A nanobody against a Halomonas integrase arm-type DNA-binding domain-containing protein

Target sequence: MSANNERRPLNQFNVRRLIDTEGWSEVWDTEVSGFHVRKTSKSASYRLSYRHPITHKRHTLTLGRADQIAFRDAKEAAAQTVSMLARQALSQQVEAVYNQCSATNQSS

Starting nanobody, numbered sequentially rather than by an antibody scheme: QVQLVESGGGLVQPRGSLRLSCAASGFTFDDMSMSWYRQAPGKEREMVSTIDPDGDDTNYSDSVKGRFTISRDNAKNTVYLHMNSLKPEDTAVYYCNALPLFSGPWGQGTQVTVSS

Modelled complex:
């Protein structure tokens, strides 16, 4: 799984410069893991990529177009989503460990 | 004004099926991933399923994978959740939303109750 993507701390100013630059680009934020902007010749969108904690498959959520939502709102939504997904995954892992311990205790 | 209207919930027996719908307005629906969430009494709201703007990247929580199918119709600004093989554990109020709207507003949700 390799990506030829630039990484830097995103802010509203460097995203605006990216949008105004011609061509394709994808710049990944260094502060919120998986949060990035993807620019094509026609549009730019804020996105959040993450790996499913159980299946390990990579998924990408599109937060919206950069000309439709503010950078701050997109970054906050991305951070909240990462936090929620992490809590969901931890809860599932705790249940799985508990069930394994219970099954081991019962099998004797 | 952002509006999210969930419908299609009800009381069903175990192993039953339901189809939920969510009509959206007041935002750029076509450009955003949409998600279904659910909240059972006393629990945090959890993400159940997601779908990207084109409908190509779908994801499901482990508890519903294989039983639920998310889809969308961008011409109608509507997202759907087909729920099969329902279990008492699926009992919750179901909500749809886009990620930038996670802090609100939310719709009223639609209650799904699976008899035990």

Every structure and binding outcome here was computed, and none was measured.

The first mutant carried P100T, in CDR3, and was predicted to bind better than the starting design. Pro100 had rested against the target's Leu63 and Ile69. Threonine kept Leu63, traded Ile69 for Ala77, and added a hydrogen bond to the Leu63 backbone, which may explain the gain. This mutant became the parent, the design on which further edits were made.

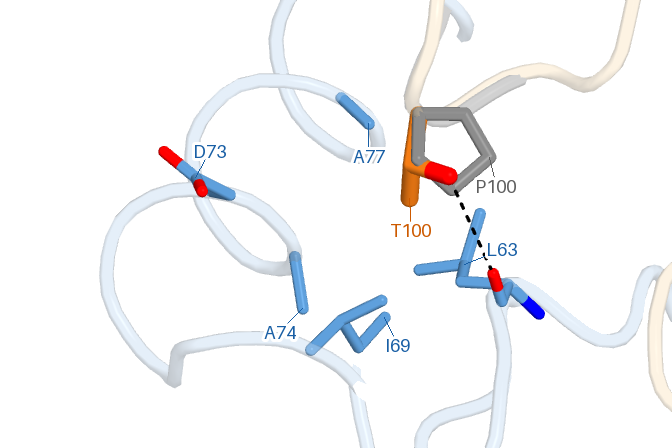
P100T near Leu63, Ile69 and Ala77, with the old side chain gray, the new one orange and target residues blue. Here and below, any dashes link polar atoms that lie close in one sampled model; the text follows the consensus of the predictions, so the two can differ.

My read on S33D, in CDR1: probably a large loss in affinity. Ser33 had lain against the target's Leu61 and Thr62, hydrogen bonding to the Thr62 backbone through both its own backbone and its side chain. The mutant had no reliable placement, so I can only infer that a charge was unwelcome so close to that strand.

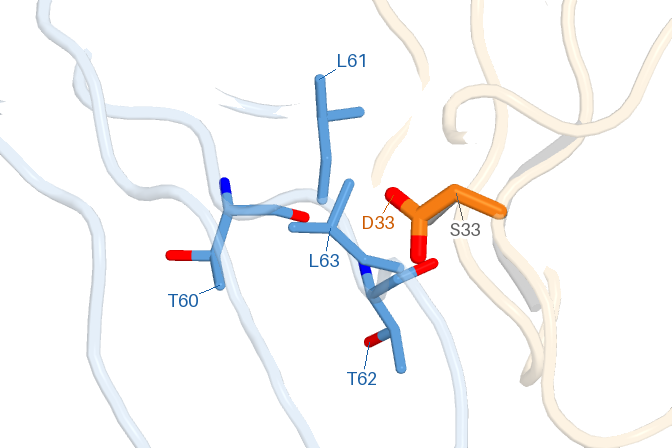
S33D overlaid on the parent's pose, beside target residues Thr60 to Leu63.

For M32Y, S33D and L101W together, the predicted verdict was strongly unfavorable. Met32 had touched the target's Leu63 and Gly64, while Leu101 in CDR3 had no lasting contact. No dependable complex emerged. Since S33D had done as much alone, we learned little about the two aromatics.

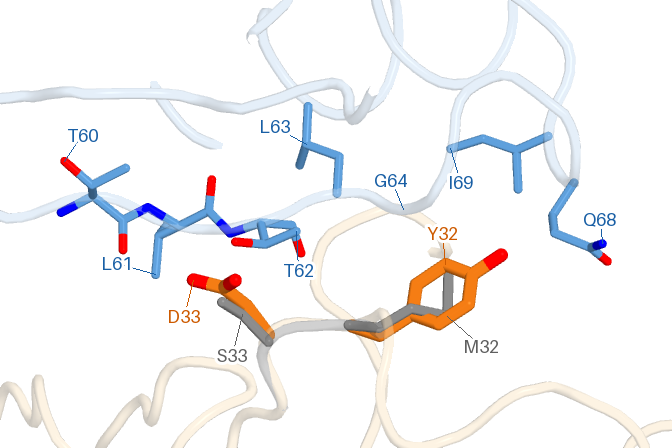
S33D and M32Y overlaid on the parent's pose, near the target's Thr62, Leu63 and Gly64.

Carrying D52S, L99M and F102Q, the binder was severely impaired in predicted binding. Asp52 in CDR2 had only grazed the target's Thr60, but in CDR3, Leu99 had covered Leu61 and Leu63, and Phe102 had covered Met84. Replacing a ring with a polar amide may have cost hydrophobic contact, though the model was too uncertain to single out any edit.

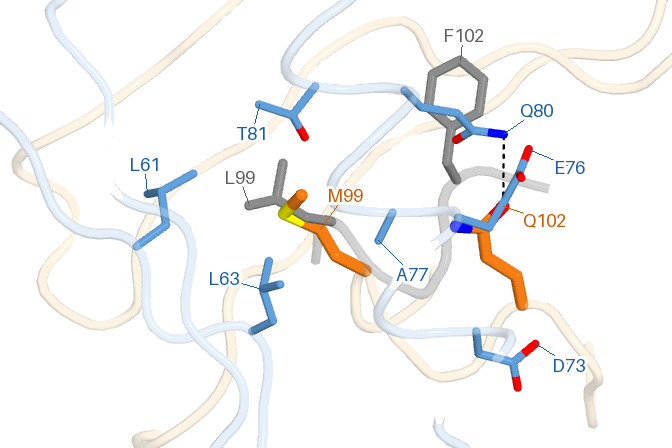
L99M and F102Q near the target's Leu61, Leu63, Gln80 and Thr81.

The combination N59D, L99M and T100I was predicted to bind better than the parent. Asp59 in CDR2 kept asparagine's hydrogen bonds to the target's Tyr50 and His59 and added packing on Tyr50. Met99 reached beyond the target's Leu61 and Leu63 to Leu48 and Thr81. Ile100 gave up threonine's hydrogen bond and settled against Ile69, Asp73 and Ala74. Elsewhere, the binder's Ser103 gained a hydrogen bond to Gln80, and its Thr28 lost packing on Gln68. Broader hydrophobic coverage may have helped, but the credit could not be divided. All three edits passed into the new parent.

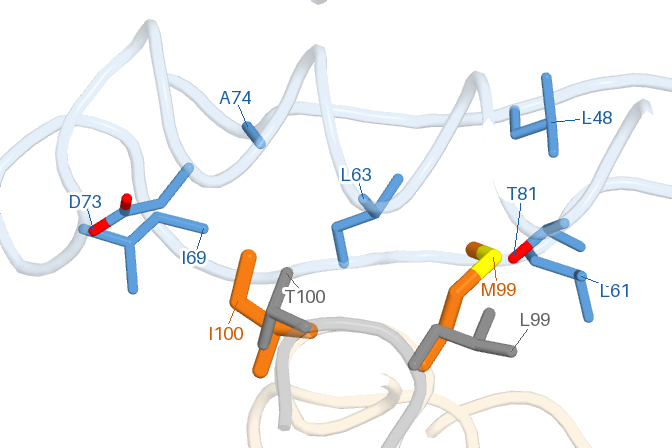
T100I and L99M among the target's Leu48, Leu61, Leu63, Ile69, Ala74 and Thr81.

I read D57W, in CDR2, as a probable steep drop in affinity. Asp57 had sat against the target's His59, hydrogen bonding to it and to the Thr60 backbone. Tryptophan is bulky and cannot accept hydrogen bonds as a carboxylate does, which may be why the mutant found no convincing fit.

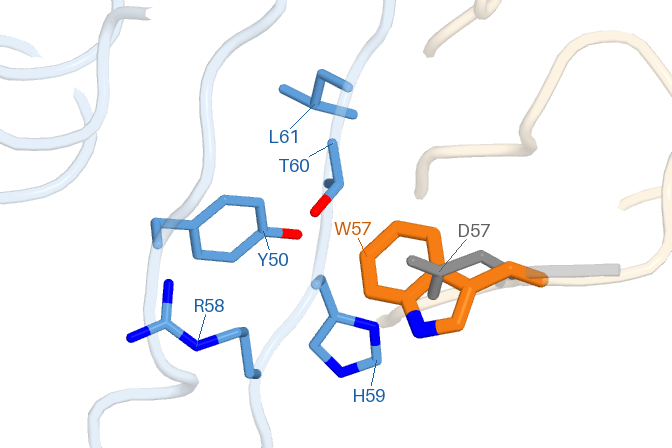
D57W overlaid on the parent's pose, near the target's His59 and Thr60.

Looking at T50G, P53S and D59N, all in CDR2, the computed verdict was heavily unfavorable. Thr50 and Pro53 had leaned on the target's Leu61 and Thr62, respectively, and neither replacement held a contact. Asn59 still hydrogen bonded to the target's Tyr50 but no longer to His59. The binder's Asp57 also let go of His59, and its Tyr60 lost a backbone hydrogen bond to His52, suggesting that this whole edge had loosened.

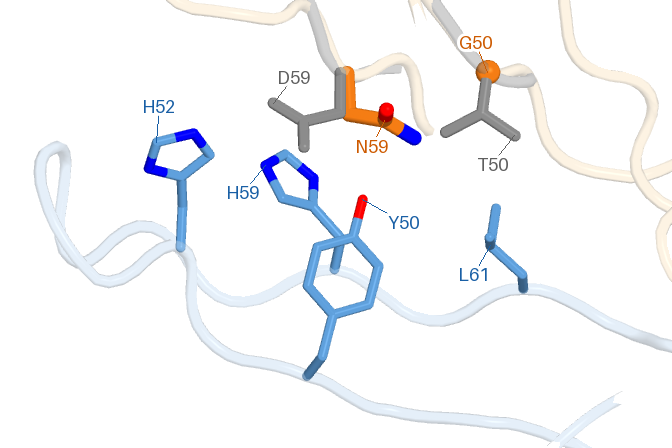
D59N and T50G near the target's Tyr50, His52, His59 and Leu61.

With S33Y, the binder was expected to be much weaker than the parent. Serine's close approach to the target's Thr62 backbone probably left little room for a ring, and no trustworthy arrangement of the two proteins was found.

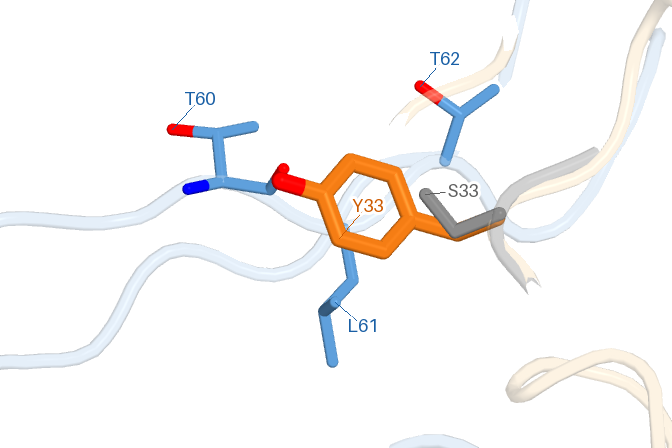
S33Y overlaid on the parent's pose, beside the target's Thr60, Leu61 and Thr62.

D31E, in CDR1, came out equivalent to the parent in predicted binding. Aspartate had touched the target's Arg65, and the longer glutamate added a salt bridge to it. Such pairs often gain little when water competes for both charges, which may have applied here. The parent stayed.

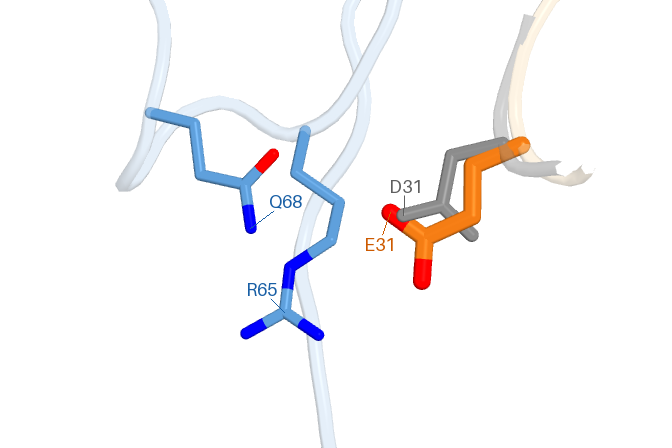
D31E beside the target's Arg65 and Gln68.

My read on S33D, M99P and S103G together: probably a major loss in affinity. This time Asp33 was modelled with serine's contacts intact. Pro99 kept only the target's Leu61, and Gly103 lost the hydrogen bond to Gln80. The binder's Asp57 and Thr58 also lost hydrogen bonds to Thr60 and His59, respectively. Given its earlier showing alone, S33D was a plausible cause.

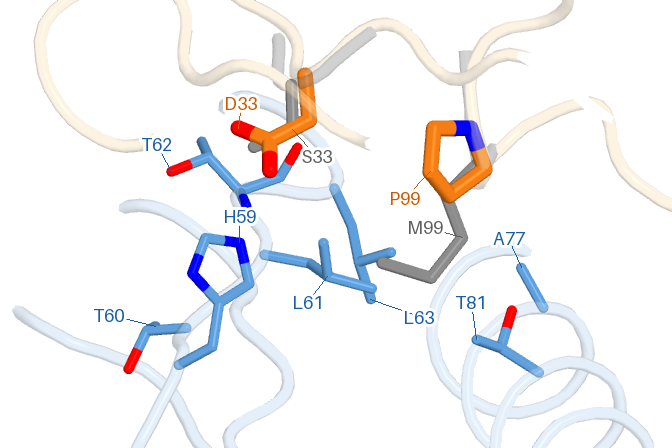
S33D and M99P near the target's Leu61, Thr62, Leu63 and Thr81.

For T50G alone, the predicted verdict was sharply unfavorable. Glycine removed the side chain that had met the target's Leu61, and the complex could no longer be placed with confidence. Threonine may have both filled space and steadied the binder's own strand. This edit could have accounted for the earlier CDR2 triple mutant's loss.

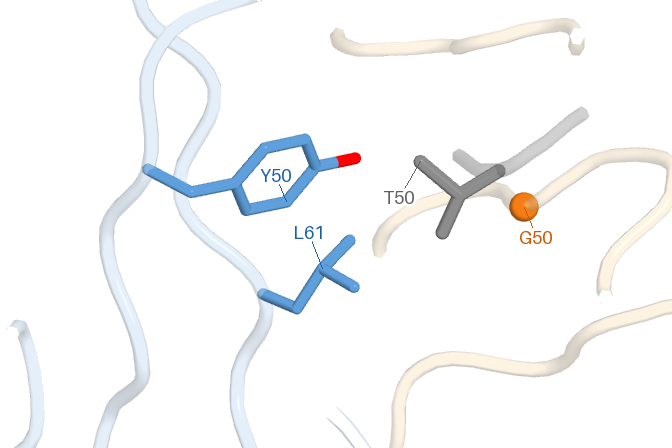
T50G near the target's Tyr50 and Leu61.

Carrying S33T, D59S and S103N, the binder was impaired in predicted binding. Thr33 preserved serine's contacts, and Asn103 hydrogen bonded to the target's Glu76 as well as Gln80. Ser59, however, lost both hydrogen bonds to the target's Tyr50 and His59, while the binder's Thr58 and Tyr60 lost their backbone bonds. I suspect that thinner network, although no edit was isolated.

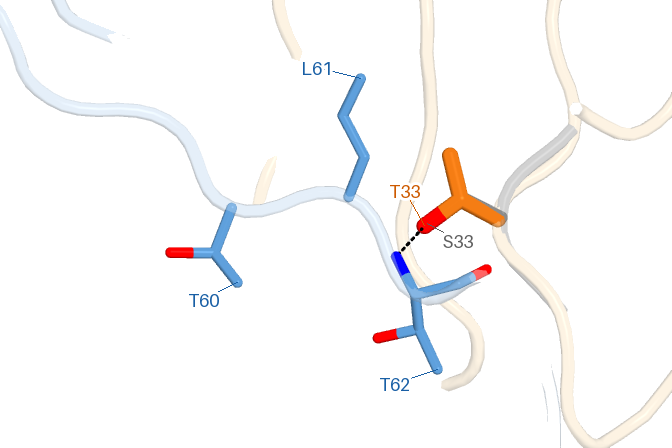
S33T beside the target's Thr60, Leu61 and Thr62.

D57F was computed to bind far worse than the parent. Phenylalanine kept none of aspartate's hold on the target's His59 and Thr60. The damage reached CDR1, where Ser33 lost its backbone pairing with the target's Thr62 and Thr28 its hydrogen bond to Gln68. With both aromatics faring badly, Asp57 looked like a polar anchor.

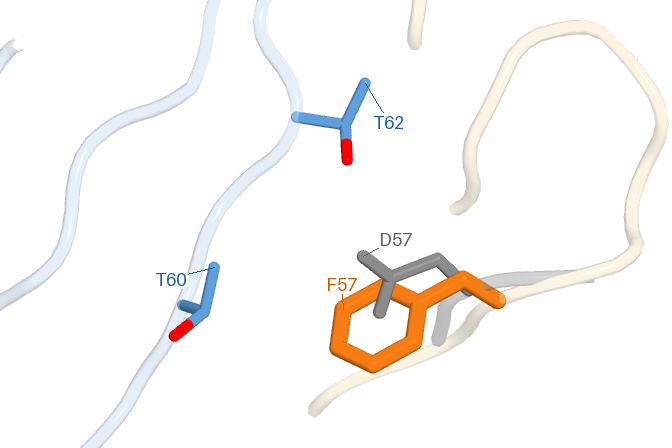
D57F near the target's Thr60 and Thr62, with the parent overlaid on the mutant's pose.

My read on M99P alone: probably a gain in affinity. Proline kept the target's Leu61 but gave up Leu48, Leu63 and Thr81, while neighboring Ile100 picked up Leu63 and left Asp73. Those contacts hardly explain an improvement; perhaps proline stiffened CDR3 in a useful shape. This became the parent, and it pointed to S33D or S103G as the trouble in the earlier mutant containing M99P.

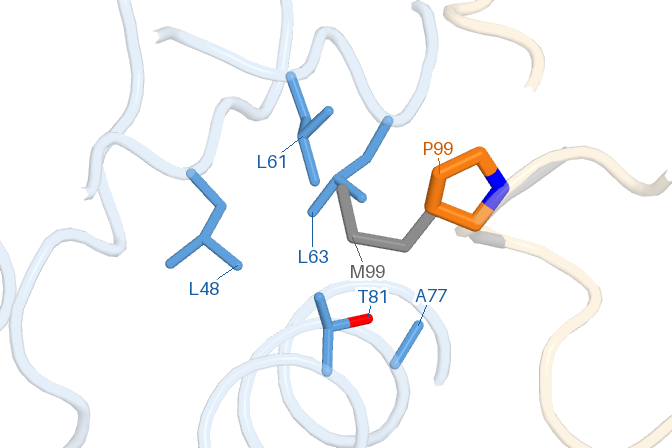
M99P near the target's Leu48, Leu61, Leu63 and Thr81.

Looking at M32E, D59N and I100A, the predicted verdict was very unfavorable. Met32 had touched the target's Gly64, Asp59 had bonded to Tyr50 and His59, and Ile100 had nestled among Leu63, Ile69 and Ala74. No credible complex remained. Adding a charge and shrinking a side chain near that hydrophobic patch could each have hurt.

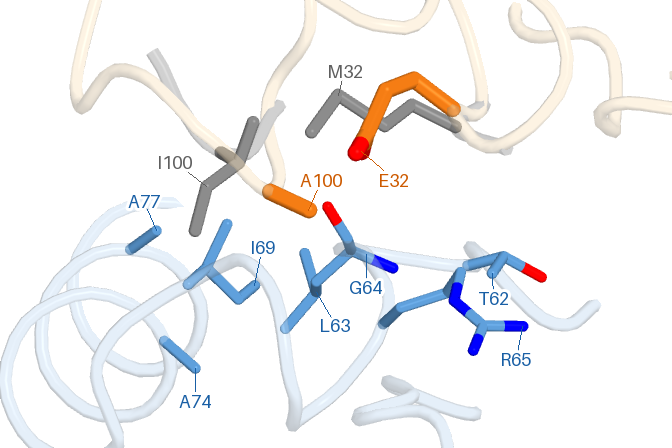
I100A and M32E overlaid on the parent's pose, near the target's Leu63, Gly64, Ile69 and Ala74.

With F102Y, the binder was essentially unchanged in predicted binding. Either ring lay against the target's Gln80 and Met84, and the hydroxyl found no hydrogen bond there. The binder's Ser33 and Tyr37 lost packing on Thr62 and Met84, respectively, at no evident cost. The parent was retained.

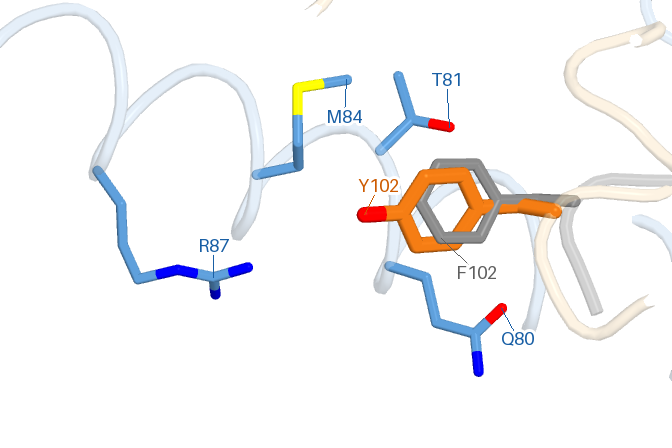
F102Y beside the target's Gln80 and Met84.

The best design overall therefore carried N59D, L99P and P100I relative to the start. It had a confidently modelled interface and was predicted to bind far better than the starting nanobody.

Final sequence: QVQLVESGGGLVQPRGSLRLSCAASGFTFDDMSMSWYRQAPGKEREMVSTIDPDGDDTDYSDSVKGRFTISRDNAKNTVYLHMNSLKPEDTAVYYCNAPILFSGPWGQGTQVTVSS

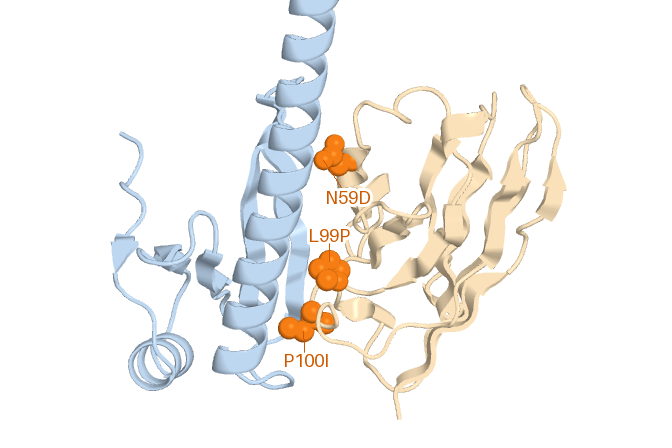
The final complex, with the target pale blue, the binder pale orange and side chains that differ from the start as orange spheres.

So what does this target want? Along its strand from His59 to Leu63, the predictions favor a small, uncharged Ser33 on the binder, Thr50 against Leu61, and hydrogen bond acceptors at binder positions 57 and 59, both aspartate in the best design. In CDR3, they favor a compact Pro99 followed by a hydrophobic Ile100 that reaches the target's Leu63, Ile69 and Ala74. Over the target's Gln80 and Met84, either phenylalanine or tyrosine serves at binder position 102. The framework also contacts that helix, through Tyr37, Glu44, Glu46 and Met47, though these were never varied.

The predictions argue against aspartate or tyrosine at binder position 33, glycine at 50 and aromatics at 57, and they give no reward for an added salt bridge to the target's Arg65.